The target is a PTS EIIB type-4 domain-containing protein from Bacillota.

Target sequence: MKARIELTRIDNRLVHGQVGLTWGSTLNIDTIVVVDNLTAASSFAQKLMQSVASAASRQIRFYTVHDFIRAYNDNTSHQKLFVVVQSPHEARLLVEAGIELKRVNVGNMHYEKGRVAFNRKVYLTQLDIEDINYMISQGTEVFYQDVPGSAVEKFSELDYETMKRRR

Starting nanobody, numbered sequentially along its chain: QVQLQESGGGLVQPGGSLRLSCAASGRIDDDNIVSWFRQAPGKEREFVAVAFLEDGFTFYADSVQGRFTVSRDDAKNTVYLQMNSLKPEDTAVYYCAIFDIYRVSRGPDYWGQGTQVTVSA

This is the structural model for those sequences.
């Protein structure tokens, strides 16, 4: 018996700002789980995100990708989890490890030079696109939605060069 | 390319107040987090306060909660730390730092030079 992953959200900010925490309320979850190798090694980043979560009365835990896979596979709890990752790659690694992600929410993915726009809030590298396409190929529903109740844009297979030309 | 300059430190008696300033030479915006740290002699640098520039959310270390307040003057590109009810334990060099909100785990992009605060009778 395993914990339930109610949603996995990709957000380059992880747990910053109020938008990420709004999802926790809507989903009726027990614990926010940040799966990010650098955050798991950074006491300051954890303290910052813990302070944001505590202000919203939310429990939060931090794992490397490897440690989360191990803990999830060994867990007999019935907790409802909201998983937050920084990029599509962390979510892909969970799927590759056999963790079922029914839905992956693409949140904020900020502009940087060389990224191609999916929409006004989501900019993707070629590697991001490859990881998203992999998850789609494994049956994961991948979708953009900024906040609960806002418009949903579902992902189908992406092509970096096609998106780059649309500029 | 942002340079940070703290000022406003000094010697003050217990129970007194000081206001520190952190002036930035370059534009800081919604993609930044501004934080205050301090370091007492022989101790590690510790977190004091943080302000998210995106929405103005702030929070403080337990040891300063209720006594210190972060504020911002966008026109002057300056962040302030108001320190009230100062105690000898607040004696330290105070630093401001800027983080990129997308890369907090990598540490701050910029540190100031520090300003000394000394609280003694």
């Amino acid at each position: 018996m395993k914990a339930r992953i109610e949603l996995t959200r990709i957000d380059n900010r992880l747990v910053h700002g109020q938008v990420g925490l709004t999802w926790g309320s809507t989903l009726n979850i027990d614990t926010i789980v940040v799966v990010d190798n650098l955050t798991a090694a950074s006491s300051f980043a954890q303290k910052l995100m813990q302070s944001v979560a505590s202000a919203a009365s939310r429990q939060i835990r931090f794992y490397t990708v490897h440690d989360f896979i191990r803990a999830y596979n060994d867990n007999t709890s019935h907790q409802k989890l909201f998983v937050v990752v920084q990029s599509p790659h962390e979510a892909r690694l969970l799927v590759e490890a056999g963790i079922e992600l029914k839905r992956v929410n693409v949140g904020n993915m900020h502009y940087e030079k060389g990224r191609v726009a999916f929409n006004r809030k989501v900019y993707l590298t070629q590697l991001d696109i490859e990881d998203i396409n992999y998850m789609i190929s494994q049956g994961t529903e991948v979708f953009y939605q900024d906040v609960p109740g806002s418009a949903v844009e579902k992902f189908s297979e992406l092509d970096y060069e096609t998106m780059k030309r649309r500029r | 390319q942002v340079q940070l300059q703290e000022s406003g430190g000094g010697l003050v008696q217990p129970g007194g107040s000081l206001r520190l300033s952190c002036a930035a030479s370059g534009r800081i915006d919604d993609d930044n987090i501004v934080s205050w740290f301090r370091q007492a002699p022989g101790k590690e640098r510790e977190f004091v306060a943080v302000a998210f520039l995106e929405d103005g959310f702030t929070f403080y270390a337990d040891s300063v909660q209720g006594r210190f307040t972060v504020s911002r003057d966008d026109a002057k590109n300056t962040v302030y730390l108001q320190m009230n009810s100062l105690k000898p334990e607040d004696t330290a060099v105070y630093y401001c730092a800027i983080f990129d909100i997308y890369r907090v785990s990598r540490g701050p992009d910029y540190w100031g030079q520090g300003t000394q605060v000394t609280v003694s009778a």

Every structure and binding outcome here comes from computation rather than experiment.

Problem: Determine whether the V50I+F59H+R103K+V104T candidate retains, exceeds or falls short of the binding of its parent, the starting nanobody.

Solution: It is predicted to fall far short, so the parent stays. The parent's V50 and F59 (CDR2) and V104 (CDR3) all touch target L48, while its R103 forms a salt bridge with target E112. Adding polarity around L48 may be costly, but the candidate cannot be placed reliably, and no substitution can be singled out.

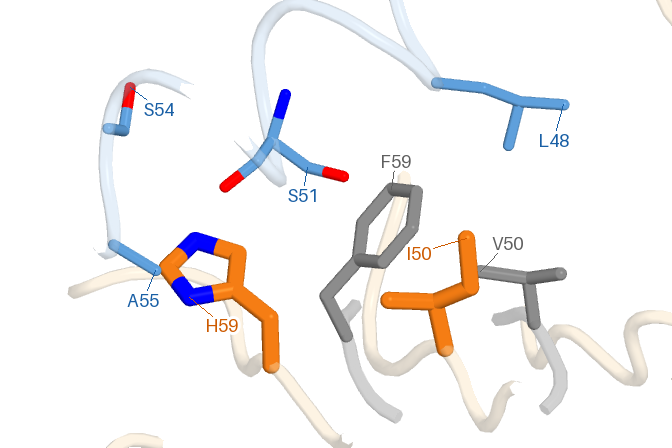
Binder F59H and V50I with target L48, S51, S54 and A55; old side chains are gray, new ones orange and target residues blue. These views use one predicted model apiece and draw its polar contacts as dashes; the discussion ignores those that don't recur across predictions.

Problem: How does F52M+F99Y+Y102P+S105N fare against the parent?

Solution: It fares worse in the prediction and is dropped. In CDR3, N105 gains hydrogen bonds to target D36, T39 and Q86. However, P102 keeps only target R13, Y99 merely grazes target F44, and M52 in CDR2 loses target H16 and V52. The lost aromatic packing probably outweighs the new bonds.

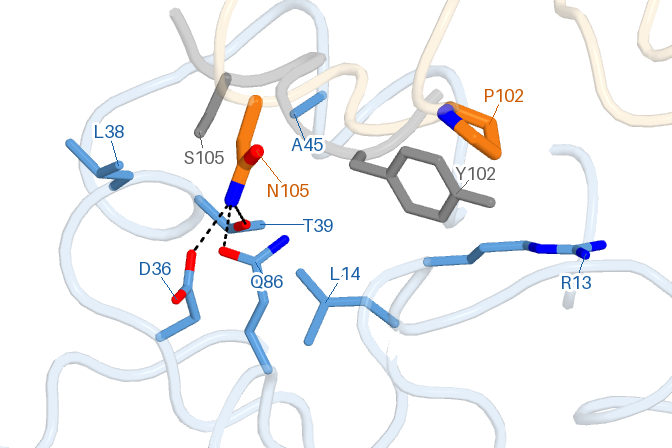
Binder S105N and Y102P with target R13, D36, L38, T39 and Q86.

Problem: How does Y102H look for binding?

Solution: Unremarkable, with predicted binding about unchanged, so the parent stays. Like tyrosine, histidine lies against target N12, R13 and H110 and keeps the backbone hydrogen bond to Q86. A smaller ring seems sufficient, although binder F52 and I101 lose target H16.

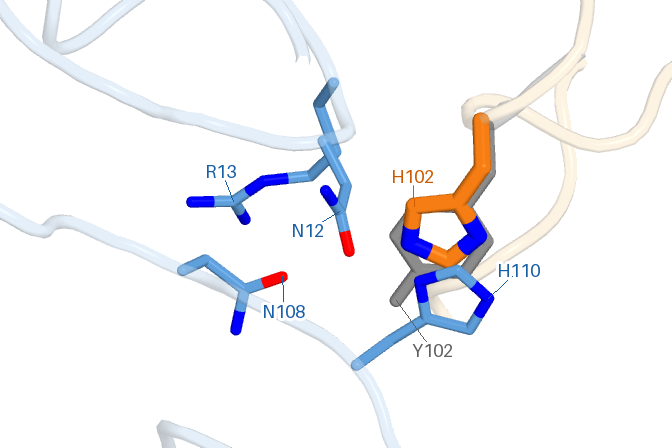
Binder Y102H with target N12, R13 and H110.

Problem: What is your best estimate of whether F52Y+S105A strengthens, weakens or preserves binding?

Solution: It strengthens binding, by this estimate, and becomes the parent. Alanine keeps serine's contact with target L38 and may suit that nonpolar neighbor better. Y52 only brushes target L48 and V52 and loses H16. The contacts do not explain the gain, and neither substitution can take sole credit.

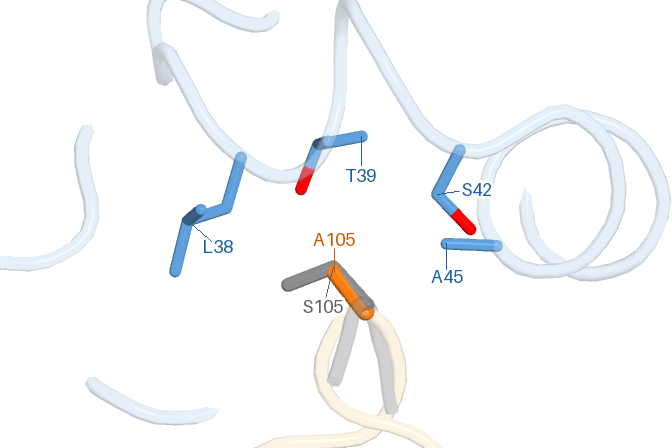
Binder S105A with target L38, T39, S42 and A45.

Problem: Is the V104S candidate worse at binding than the parent?

Solution: Yes, far worse as modelled, and it is dropped. Valine rests against target F44 and A45, whereas serine only skims A45, L48 and M49. Framework F47 also loses target F44. In this parent's pose, valine probably supplies nonpolar packing that a small hydroxyl side chain cannot replace.

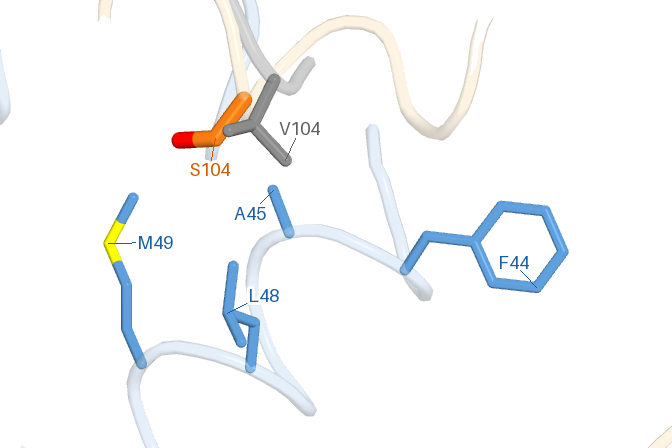
Binder V104S with target F44, A45, L48 and M49.

Problem: Determine whether F57S retains, exceeds or falls short of the parent's binding.

Solution: It is predicted to exceed it by far and becomes the parent. In CDR2, phenylalanine lies on target V52 and A55; serine instead meets G17 and Q18, hydrogen-bonding to the Q18 backbone. The pose shifts: binder F47 moves from target F44 to L48 and S51, Y52 reaches target H16, and V104 leaves F44. Removing the ring plausibly lets CDR2 settle against the target loop.

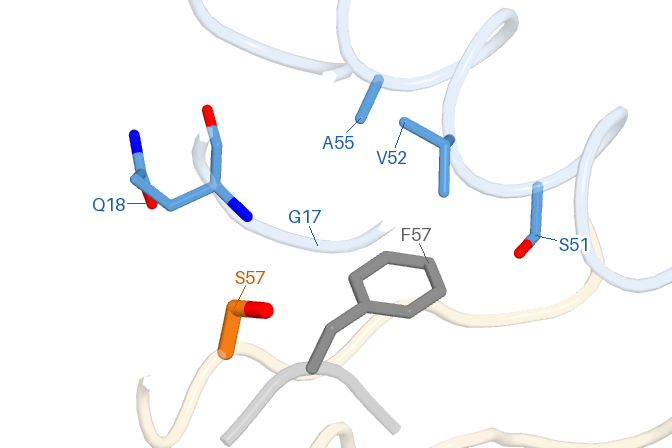
Binder F57S with target G17, Q18, V52 and A55.

Problem: Briefly, how does S57E+F59L+Y102F+R103Y fare against the parent?

Solution: Worse, by prediction, so the parent stays. E57 loses serine's bond to target Q18. Where F59 spans target G17, L21, S51, V52 and A55, leucine holds only V52. F102 loses target N12, and Y103 trades the salt bridge with target E112 for a hydrogen bond. The looser CDR2 fit is a plausible cause, though it is not isolated.

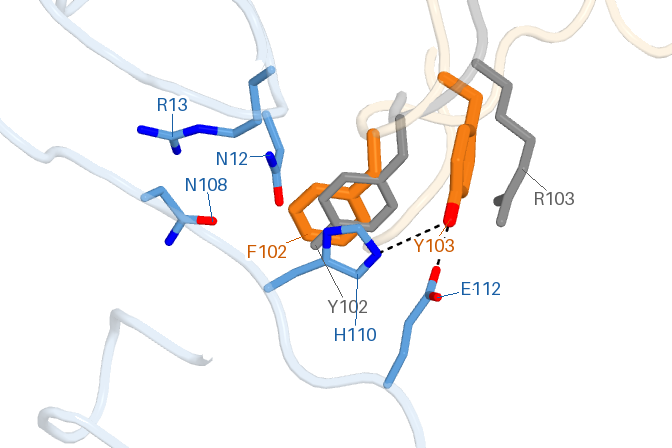
Binder Y102F and R103Y with target N12, R13, H110 and E112.

Problem: How does I33R+D55E+F99Q+Y102D look for binding?

Solution: Very poor; predicted binding deteriorates sharply, and the parent stays. D102 gains a salt bridge with target R13, and R33 in CDR1 still touches target L48. But Q99 gives up phenylalanine's packing against target F44 and L48, and the longer E55 in CDR2 bonds to the backbone of target G17 instead of Q18. Polar side chains probably suit the greasy helix face badly.

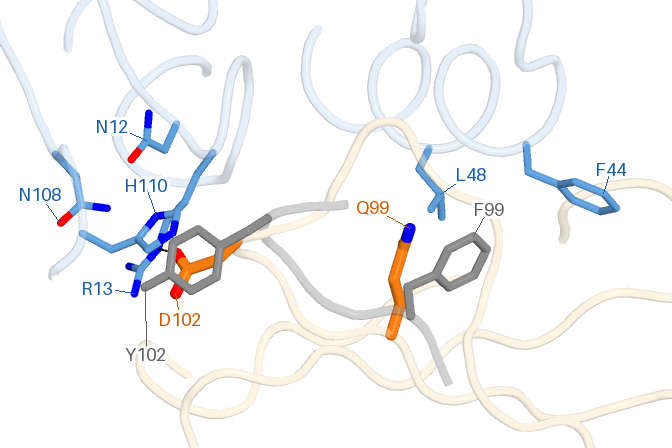
Binder Y102D and F99Q with target R13, F44, L48 and H110.

Problem: Would you estimate that Y52V+D55R+Y102L+V104A strengthens, weakens or preserves binding?

Solution: It weakens binding greatly, by this estimate, and is dropped. The binder loses the rings that meet target H16 and R13, reverses the charge beside Q18 and shortens the side chain at A45. No dependable bound arrangement emerges, so the cause is unresolved.

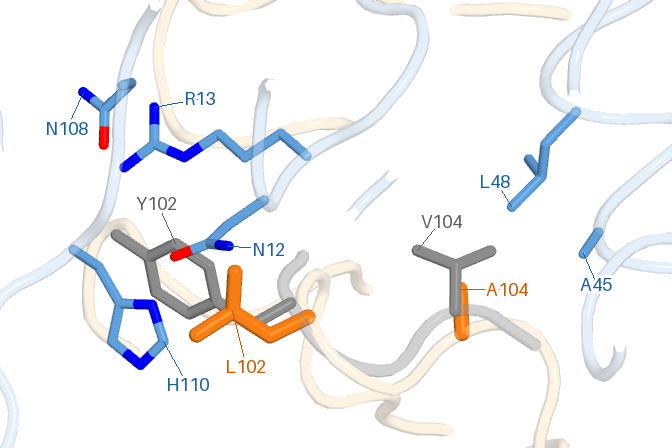
Binder Y102L and V104A with target N12, R13, A45 and H110.

Problem: Is the D55N candidate worse at binding than the parent?

Solution: Yes, it is predicted to be worse, and the parent stays. Aspartate hydrogen-bonds to the backbone of target Q18, while asparagine makes no lasting contact. Binder S57 loses its bond to Q18 too, and Y52 slips off target G17. A short carboxylate, a strong acceptor for backbone NH groups, appears to anchor this part of CDR2.

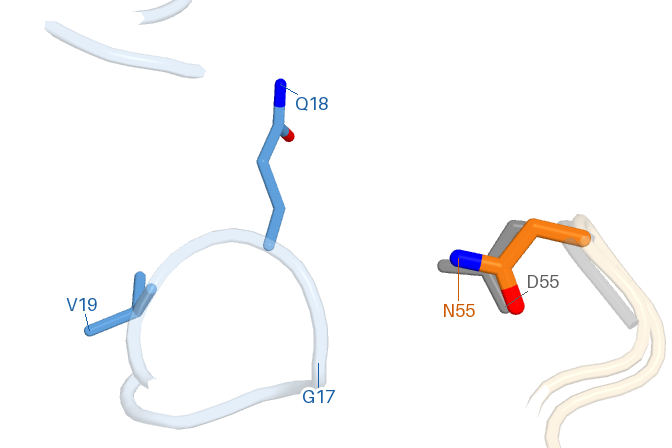
Binder D55N with target G17, Q18 and V19.

Problem: Determine whether Y102I retains, exceeds or falls short of the parent's binding.

Solution: It roughly retains it in the model, and the parent stays. Isoleucine loses target N12 but still covers R13 and H110. Taken with Y102H, this suggests that the position can pack adequately with or without a ring.

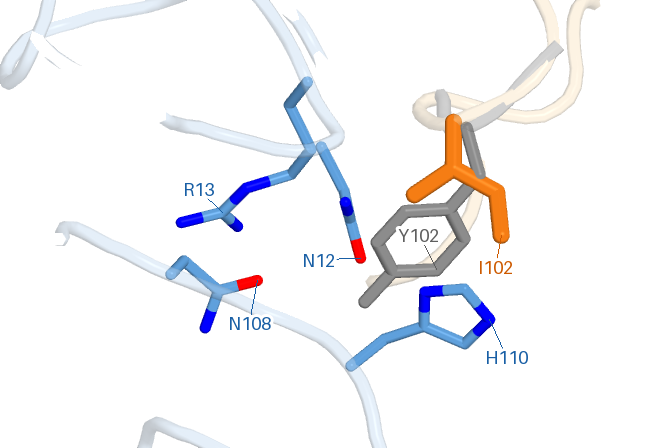
Binder Y102I with target N12, R13 and H110.

Problem: How does A105F fare against the parent?

Solution: It is predicted to fare about equally and is not carried forward. Both residues touch target L38 and hydrogen-bond through their backbone to target S42. That bond needs no particular side chain, and the ring evidently finds room without adding partners.

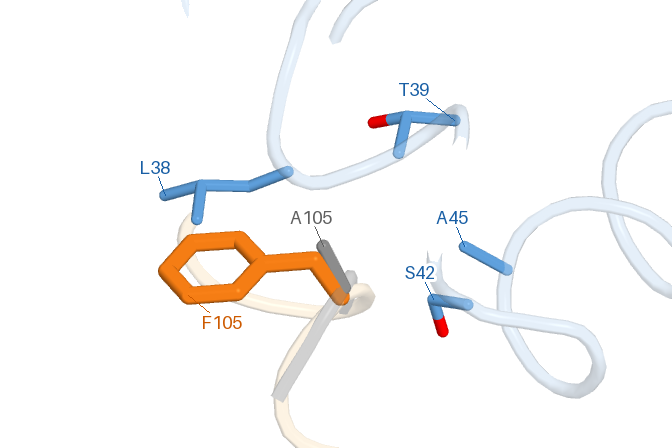
Binder A105F with target L38, T39 and S42.

Problem: How does Y52L+Y102F+R103G+A105I look for binding?

Solution: Very poor; computed binding drops steeply, and the parent stays. Leucine replaces the ring beside target H16 and G17, and glycine removes the charge paired with target E112. Since positions 102 and 105 tolerate other single substitutions, 52 and 103 are likelier causes, but the modelled placement is too uncertain to tell.

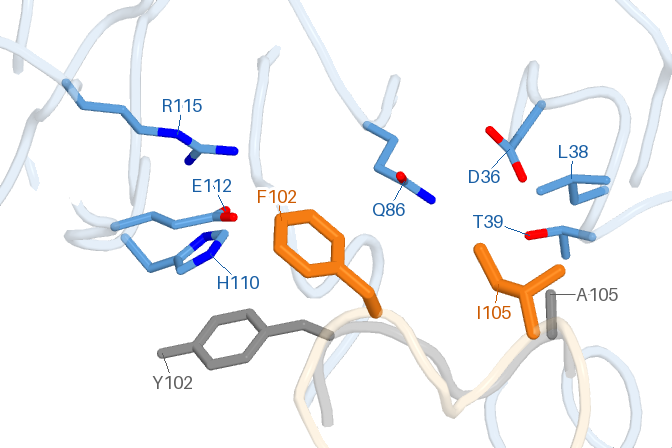
Binder A105I and Y102F with target L38, Q86, H110 and E112.

Problem: What is your best estimate of whether F59Y+Y102D strengthens, weakens or preserves binding?

Solution: It weakens binding, by this estimate, and is dropped. Y59 keeps most of phenylalanine's partners but loses target L21, and binder D55 and S57 both lose their bonds to target Q18. D102 again pairs with target R13 without a net gain. The added hydroxyl may displace CDR2, although the aspartate could also contribute.

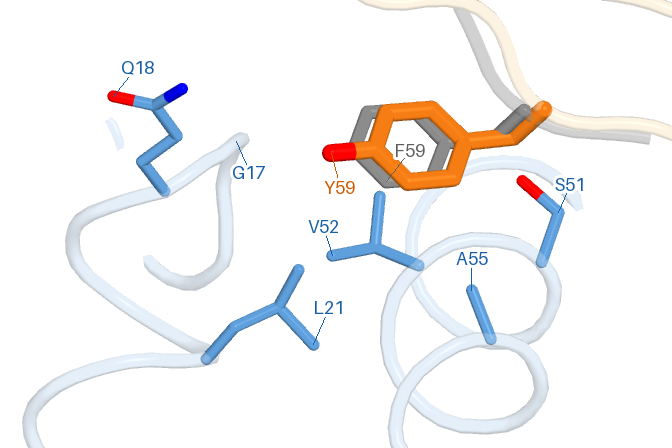
Binder F59Y with target G17, Q18, L21, S51, V52 and A55.

Problem: Is the I33G+L53M+D100N+V104S candidate worse at binding than the parent?

Solution: No, it is predicted to be better, and it becomes the parent. G33 gives up isoleucine's contact with target L48, while positions 53 (CDR2) and 100 (CDR3) have no persistent target contact before or after. S104 lightly touches the target around F44 and A45, and binder Y102 regains its backbone bond to target Q86. V104S may be tolerable now because the shifted pose has already taken valine off F44, or because the other substitutions compensate. The contacts do not reveal which substitution drives the gain.

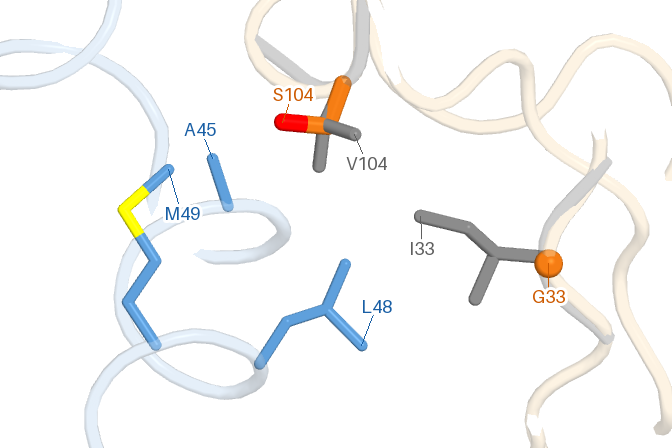
Binder V104S and I33G with target A45, L48 and M49.

The best design overall carries I33G+F52Y+L53M+F57S+D100N+V104S+S105A and is predicted to bind far better than the start, with a confidently modelled interface.

Final sequence: QVQLQESGGGLVQPGGSLRLSCAASGRIDDDNGVSWFRQAPGKEREFVAVAYMEDGSTFYADSVQGRFTVSRDDAKNTVYLQMNSLKPEDTAVYYCAIFNIYRSARGPDYWGQGTQVTVSA

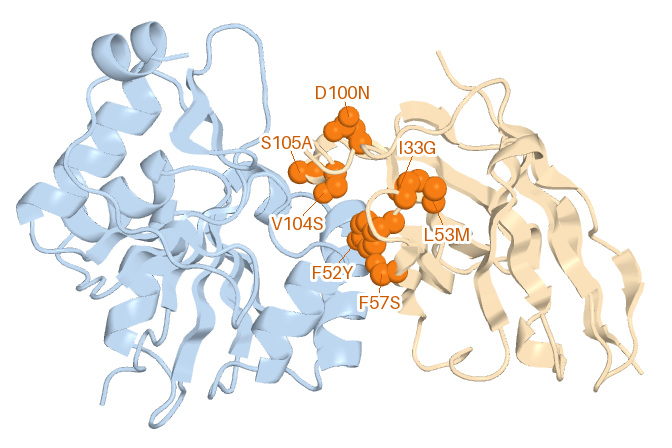
The final complex, with the target pale blue, the binder pale orange and side chains that differ from the start as orange spheres.

For this target, the predictions favor nonpolar, largely aromatic cover over the helical surface. Binder F37, F47, V50, F99, P108 and W111 share the patch around target F44 and L48, while F59 reaches target L21, V52 and A55.

At the target loop from R13 to Q18, they favor a close fit: a small serine at binder position 57, aspartate at 55 bonding to the Q18 backbone, and Y52 against H16 and G17. Binder E54 pairs with target R13, and I101 lies alongside. Position 102 accepts tyrosine, histidine or isoleucine against target R13 and H110, and position 105 accepts alanine or phenylalanine beside target L38.

The predictions argue against phenylalanine at 57 and asparagine at 55 and, less certainly, against replacing F59 or F99 or removing the ring at 52. A new salt bridge or hydrogen bond does not guarantee a predicted gain when packing is lost elsewhere, and serine at 104 has to be judged in the context of its parent.